# Mutations in a minibinder against acetyl-CoA synthetase

Target sequence, from acetyl-CoA synthetase: MSLVLEPRTDDRRWTAVLSSAPAFVLASGWRVDADGTARASLRCAGTRGGTAQVTARAKAPDMAGAARVAFTLHVDVLPYPTQG

Starting binder sequence: QLNKLMRFSVEYIDEDGNVQVAVFEYPKKIKKSVLKRYLKEIKRYLRRLRKLPKKPGTGRITMLPAEDENGNEVDFAFPAEMSDEELEALLNQ

Predicted starting complex, target first:
């Protein structure tokens, strides 16, 4: 599954997408396109249900400013036994 | 020929009070037997999530492991606000 964040309408830019629980929800392959669109792949990981937060950070062009969390996705993963 | 991706959007309020959109893309077709297997559990989770208060800067989704029509592993996701009727409609497509 892909998460797509449209370019921000302010002067901030997306910088990172991170998972609080990579064992349940893996966020990988994040990138920011030239137009400012941020993308990441989300995958369920593991065989039990759980909760994770996927956070997207954005940063103003000020070099002294730190990237800040600008979007938090709460993900609930349903348990699904694998067949092998 | 490739099937079109299914999309759904989650609105959130950014730190300045502006409405923003997060978009999710995944394969349009999922194996219906997987949806049927999980249907009661998905409905239960979505009803619980619909009762939670919305917080600024947040969105909610439910994810489950699934298979596409070719049997490949994919992740399937639902917005927290999907109704029971919308879930049933996915089974009848």
């Amino acid at each position: 599954m892909s998460l797509v964040l449209e370019p921000r309408t302010d002067d901030r830019r997306w910088t990172a997408v991170l998972s609080s629980a990579p064992a349940f929800v893996l966020a990988s392959g994040w990138r920011v396109d030239a137009d400012g669109t941020a993308r990441a792949s989300l995958r369920c990981a593991g065989t039990r249900g759980g909760t994770a937060q996927v956070t997207a950070r954005a940063k103003a062009p000020d070099m002294a400013g730190a990237a800040r969390v600008a979007f938090t996705l709460h993900v609930d993963v349903l348990p699904y036994p694998t067949q092998g | 020929q490739l099937n079109k991706l299914m999309r759904f959007s989650v609105e959130y309020i950014d730190e300045d009070g502006n409405v923003q959109v997060a978009v999710f893309e995944y394969p349009k077709k999922i194996k219906k037997s997987v949806l049927k297997r999980y249907l009661k559990e998905i409905k239960r989770y979505l009803r619980r999530l619909r009762k939670l208060p919305k917080k600024p800067g947040t969105g909610r989704i439910t994810m489950l492991p699934a298979e596409d029509e070719n049997g490949n592993e994919v992740d399937f996701a639902f917005p927290a606000e999907m109704s029971d009727e919308e879930l049933e409609a996915l089974l009848n497509q």

All structures and binding effects described here are computed predictions, and none has been measured.

## The strands and their neighbors

With F to Q at position 24 of the starting binder, which serves as the first template, binding to the target probably deteriorates sharply. Binder F24, on strand 2, rests against target M1, L3 and L73, whereas the mutant cannot be placed reliably on the target. A polar amide is likely a poor substitute for an aromatic ring among these hydrophobic side chains. The template keeps F24.

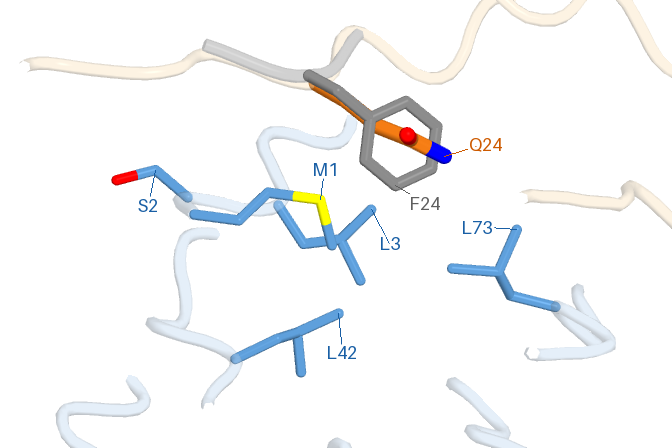
F to Q at position 24, with the old side chain in gray, the new one in orange and target M1, L3, L42 and L73 in blue. Each close-up shows one of several predicted models, with close polar atoms joined by dashes; a bond that most other predictions lack is treated as absent in the text.

Predicted affinity after G to L at position 59 and P to Y at position 65 is greatly reduced. In strand 3 of the template, G59 forms backbone hydrogen bonds with target T72 and H74, and P65 lies against target Y80. This design has no dependable bound structure and is set aside. Added bulk at either position could disturb the strand's fit, but the two effects cannot be separated.

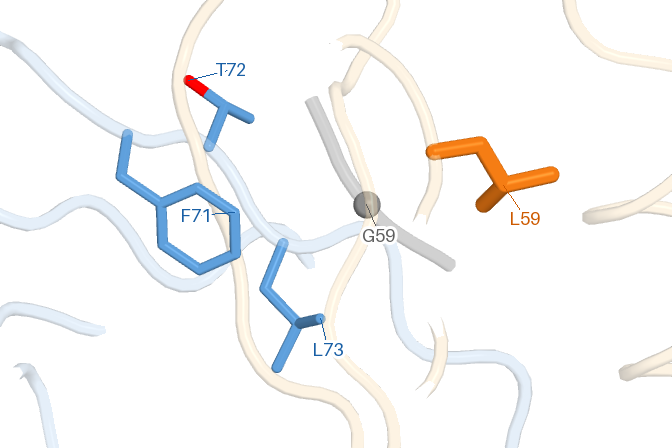
G to L at position 59, laid onto the template's pose beside target F71, T72 and L73.

F to R at position 24 with Y to F at position 45 puts modelled binding far below that of the template, which stays in place. No convincing pose emerges. The first mutation brings a charge to the site facing target M1, L3 and L73, and the second removes a hydroxyl from a helix residue that touches target L78. The charge is the likelier cause, given the result with glutamine, although this design does not isolate it.

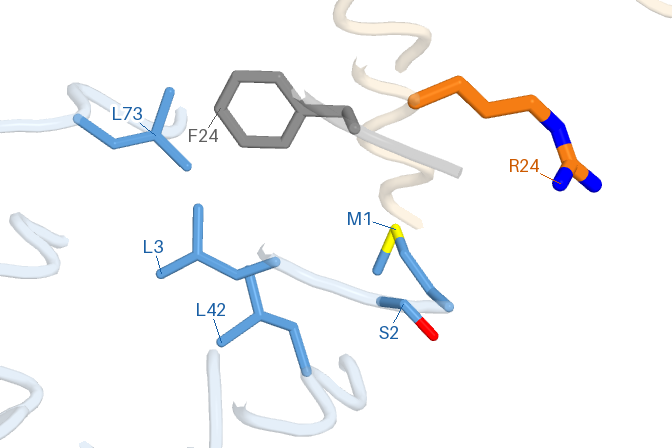
F to R at position 24, with target M1, L3, L42 and L73.

The design with T to Y at position 62 is expected to lose affinity. Binder T62, on strand 3, contacts target L78. Tyrosine keeps that contact and also reaches target D76, while elsewhere binder Y26 loses touch with target M1. The large ring may alter how the binder sits, at a cost greater than the added contact repays. The template keeps threonine.

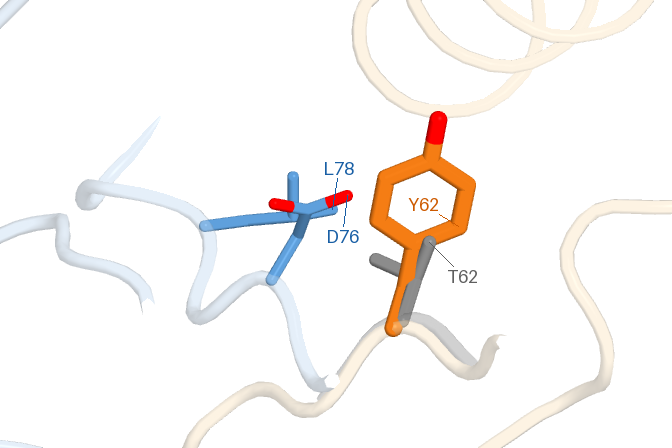
T to Y at position 62, with target D76 and L78.

Under D to G at position 14, the interface is predicted to become much weaker, and the mutation is dropped. Binder D14, on strand 1, has no consistent contact with the target, so contacts do not explain why the mutant lacks a reliable pose. Glycine is flexible and generally unfavorable in strands, and it may loosen the binder's own fold.

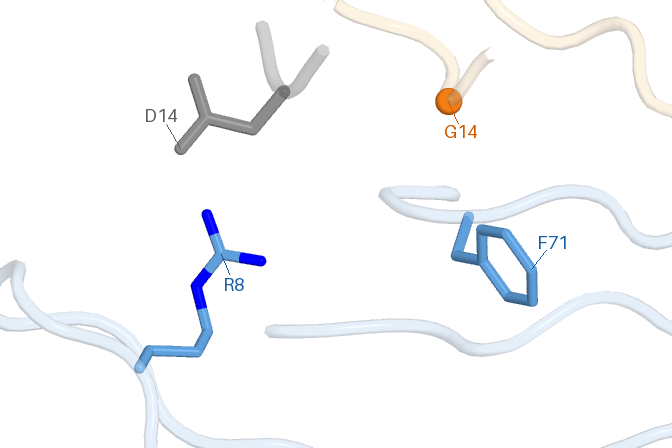
D to G at position 14, laid onto the template's pose, with target R8 and F71.

Predicted affinity for the design with V to Y at position 23 and P to M at position 65 falls steeply. In the template, V23 on strand 2 pairs its backbone with target V4, and P65 meets target Y80. The mutant's placement is too uncertain to show what replaces these contacts. Either mutation could be responsible, and neither is kept.

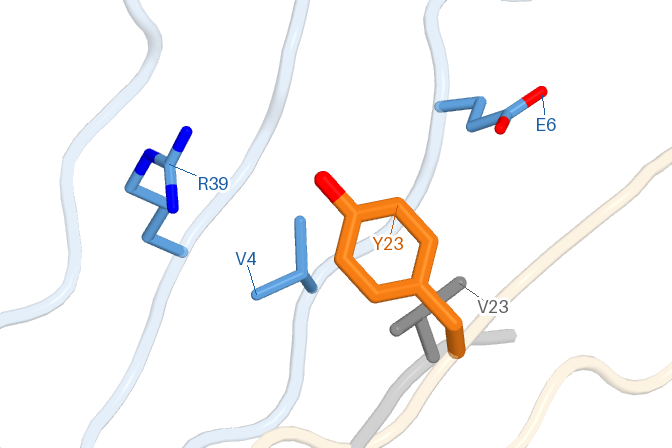
V to Y at position 23, with target V4, E6 and R39.

For the design with V to R at position 23, binding probably improves. Arginine preserves the backbone hydrogen bond to target V4, adds packing against that residue and forms a salt bridge with target E6. Its long aliphatic stem and charged tip appear well matched to a valine with a glutamate nearby. This design becomes the template.

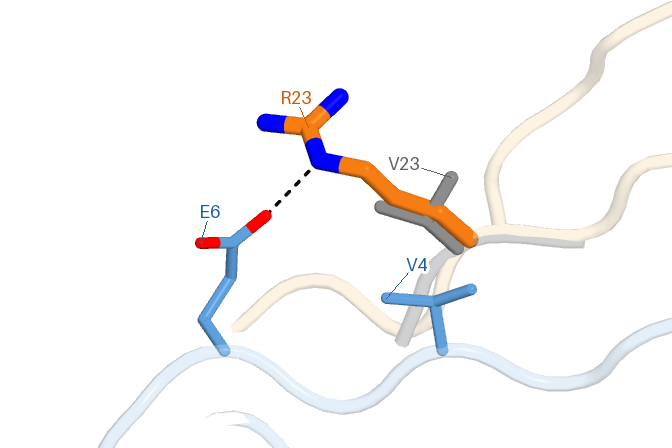
V to R at position 23, with target V4 and E6.

## Around target C44 and L78

Computed affinity after M to K at position 63 and D to I at position 75 is much reduced. Binder M63, on strand 3, nestles among target residues including M1, C44 and V75, and its backbone bonds to target D76 and L78. Binder D75, on strand 4, touches target R43 and C44 and hydrogen-bonds to the C44 backbone. The mutant has no trustworthy pose and is discarded. Burying lysine in the largely nonpolar site of M63 is a plausible cause, though isoleucine may contribute.

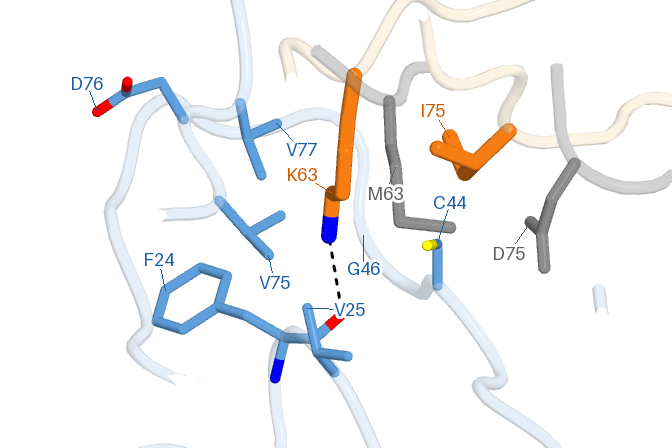
M to K at position 63 and D to I at position 75, with target C44, G46, V75, D76 and V77.

E to R at position 25 with I to V at position 42 takes predicted binding down relative to the template. On strand 2, binder R25 retains the backbone bond to target S2 but brings a positive charge close to target R39. In the helix, the shorter valine only grazes target L78, against which isoleucine packs. Charge repulsion and lost packing may both matter, and neither mutation is carried forward.

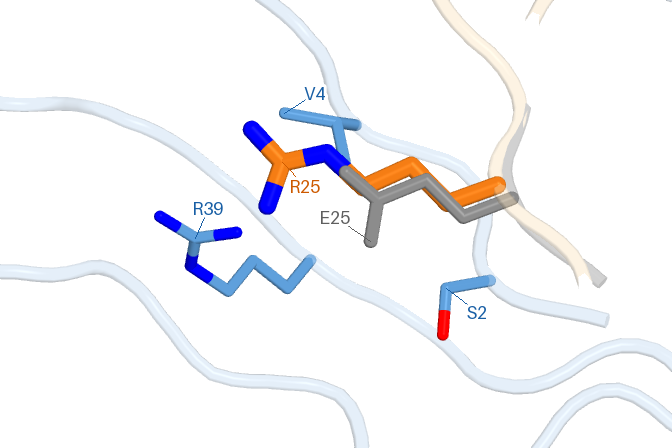
E to R at position 25, with target S2, V4 and R39.

The design with I to Y at position 42 and D to Y at position 75 is expected to gain affinity. Binder Y42 keeps the contact with target L78, extends to P79 and P81, and hydrogen-bonds to the P79 backbone. Binder Y75 lies against target C44 and V77 instead of R43 and C44, and its hydrogen bond goes to the backbone of target G46 instead of C44. Tyrosine may suit both sites because it can cover nonpolar surface while bonding to exposed backbone. Neither mutation can be credited alone, and both enter the template.

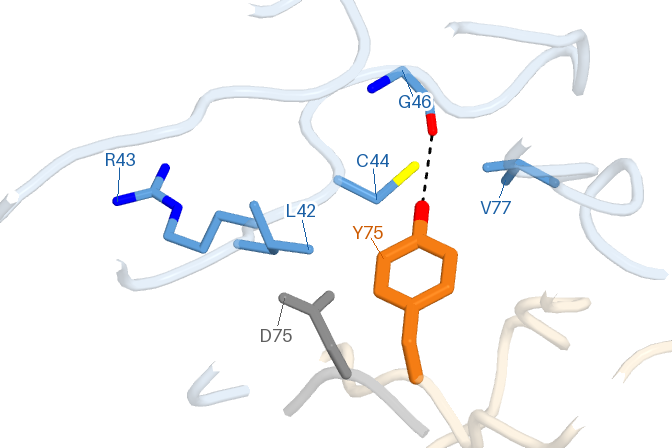
D to Y at position 75, with target R43, C44, G46 and V77.

Under T to V at position 62, the modelled interface becomes stronger. Valine touches target L78 as threonine does, but with a methyl group in place of the hydroxyl. Helix contacts also change, as binder V34 reaches target Y80, binder Y38 gains packing and a hydrogen bond with target L78, and binder L46 leaves that residue. Taken with the tyrosine result at position 62, this suggests a preference for a compact nonpolar side chain. V62 joins the template.

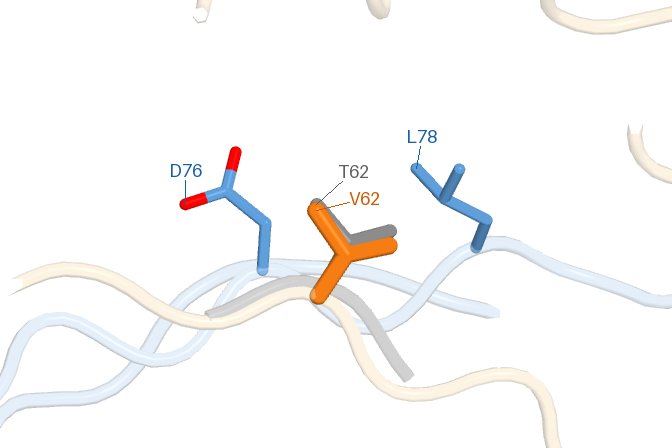
T to V at position 62, with target D76 and L78.

## The helix and the surface near target F71

Predicted affinity for the design with R to K at position 37 and G to L at position 59 drops sharply. Binder R37, in the helix, hydrogen-bonds to target Y80, whereas lysine makes no lasting contact. Binder L59 keeps the backbone bonds to target T72 and H74 and adds contact with target F71, but binder E15 loses its salt bridge to target R8. Both designs containing L59 fare badly, which hints at crowding, although each carries a second mutation. The template is unchanged.

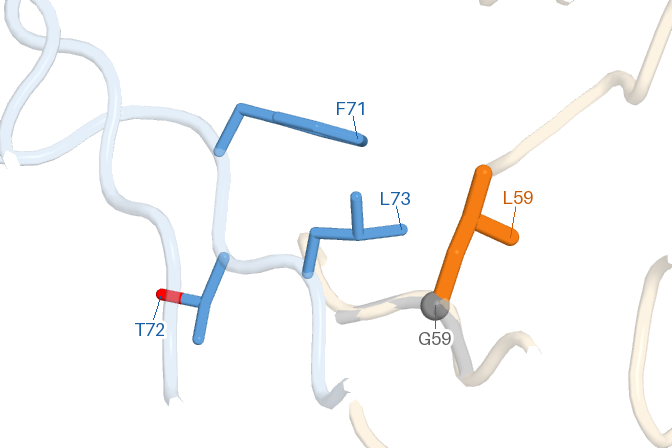
G to L at position 59, with target F71, T72 and L73.

With Y to A at position 45, binding probably deteriorates severely. In the current template, this helix tyrosine hydrogen-bonds to target D76 and lies against target L78. Alanine loses the bond and scarcely reaches L78, and the contact between binder V34 and target Y80 also disappears. A methyl group seems too short to span the gap from helix to target, and Y45 stays.

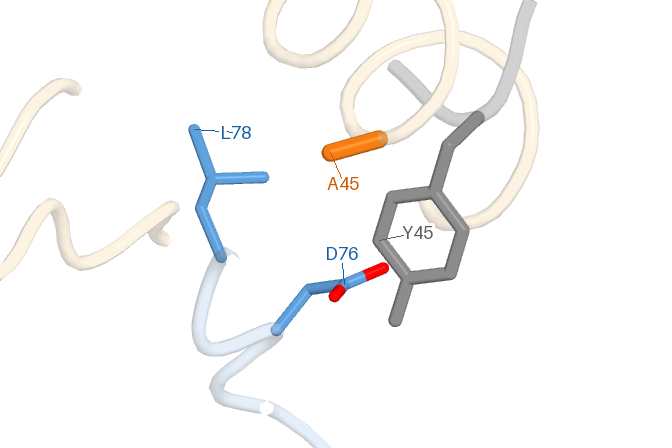
Y to A at position 45, with the old binder laid onto the new pose beside target D76 and L78.

Modelled affinity after Y to N at position 12 and V to N at position 62 is greatly reduced. On strand 1, binder N12 still touches target F71 and adds a hydrogen bond to the backbone of target T72. Binder N62 only brushes target D76 and L78, losing valine's packing on L78, and the whole binder shifts. The new bond apparently cannot make up for the nonpolar surface removed, though the share of each mutation is unknown. Neither is kept.

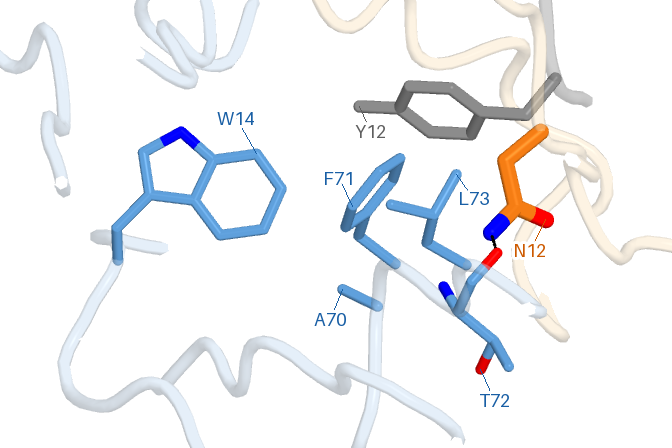
Y to N at position 12, with target A70, F71, T72 and L73.

## Strand 2 and the target's first strand

R to Y at position 23 sends predicted binding far below that of the template. The backbone bond to target V4 survives, but packing on V4 is lost, and the salt bridge with target E6 gives way to packing and a hydrogen bond. Farther away, binder Y38 loses its contacts with target L78. Since arginine outperforms both valine and tyrosine here, its positive charge probably matters, and it remains in the template.

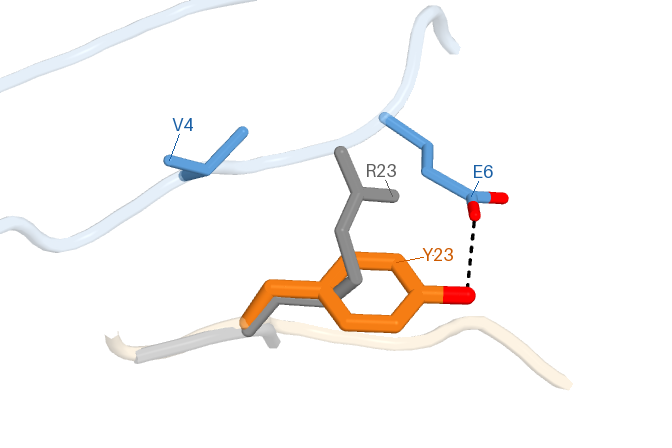
R to Y at position 23, with target V4 and E6.

The design with V to I at position 21 is expected to keep about the same affinity as the template. Either residue at this strand 2 position makes only glancing contact with target E6, so the extra carbon seems to have little to act on. The template retains valine.

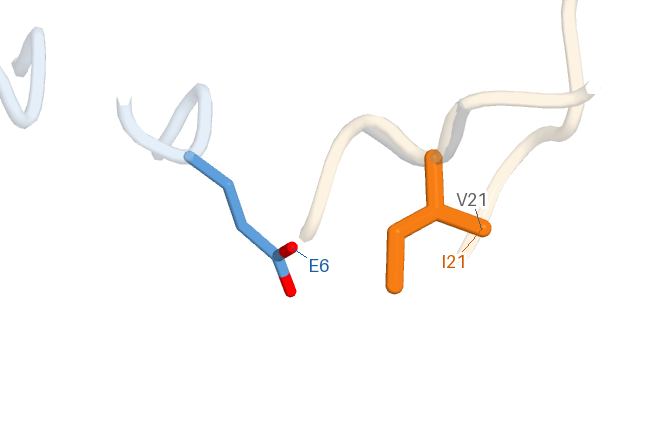
V to I at position 21, with target E6.

Under F to Y at position 24 and L to K at position 64, the interface is predicted to weaken. Binder Y24 contacts target M1, L3 and L73, just as phenylalanine does. On strand 3, binder K64 keeps leucine's contact with target L78, reaches target P81 and hydrogen-bonds to the backbone of target P79. Elsewhere, binder F8 parts from target M1, and binder E15 from target R8. A hydroxyl or a charge in nonpolar surroundings may cost more than the new contacts return, but the effects are not separated. Neither mutation is adopted.

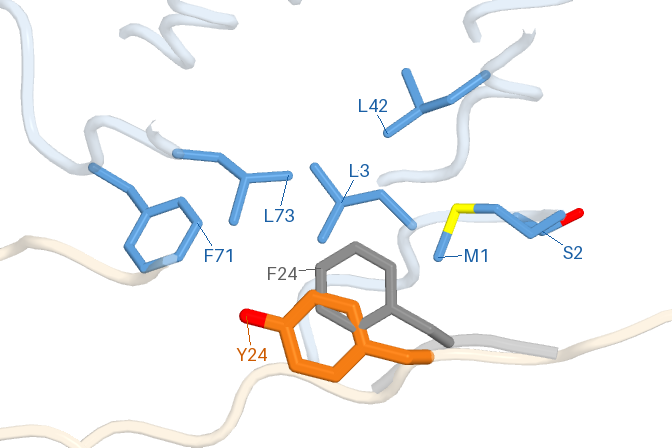
F to Y at position 24, with target M1, L3, F71 and L73.

## The whole interface

The best design carries V to R at position 23, I to Y at position 42, T to V at position 62 and D to Y at position 75. It is predicted to bind far better than the starting binder.

Final binder sequence: QLNKLMRFSVEYIDEDGNVQVARFEYPKKIKKSVLKRYLKEYKRYLRRLRKLPKKPGTGRIVMLPAEDENGNEVYFAFPAEMSDEELEALLNQ

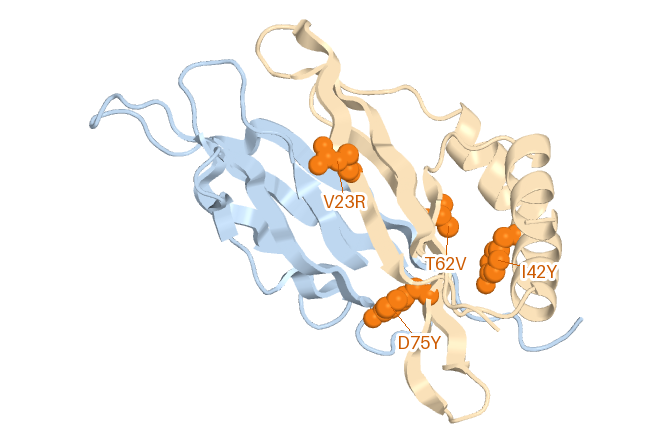
The final complex, with the target in pale blue, the binder in pale orange and the side chains that differ from the start as orange spheres.

The predictions favor a binder that pairs its backbone with two target strands, using positions 23 and 25 against target V4 and S2, and positions 57, 59, 61 and 63 along target T72 to L78. Hydrophobic side chains accompany this pairing, with binder F24 on target M1, L3 and L73, binder I61 and M63 on target V75, and binder Y12 on target F71. Arginine is favored at position 23, opposite target E6.

Around target L78, the predictions favor compact, nonpolar valine at position 62 and a tyrosine at position 45 that also reaches target D76. Tyrosines at positions 42 and 75, which cover target L78, P79, P81 and C44, are favored as a pair.

Single mutations argue against glutamine at position 24, tyrosine at 23 or 62, alanine at 45 and glycine at 14, even though that last position has no steady target contact. With less certainty, paired mutations argue against positive charge at positions 24, 25, 63 and 64, and against added bulk at 59 and 65.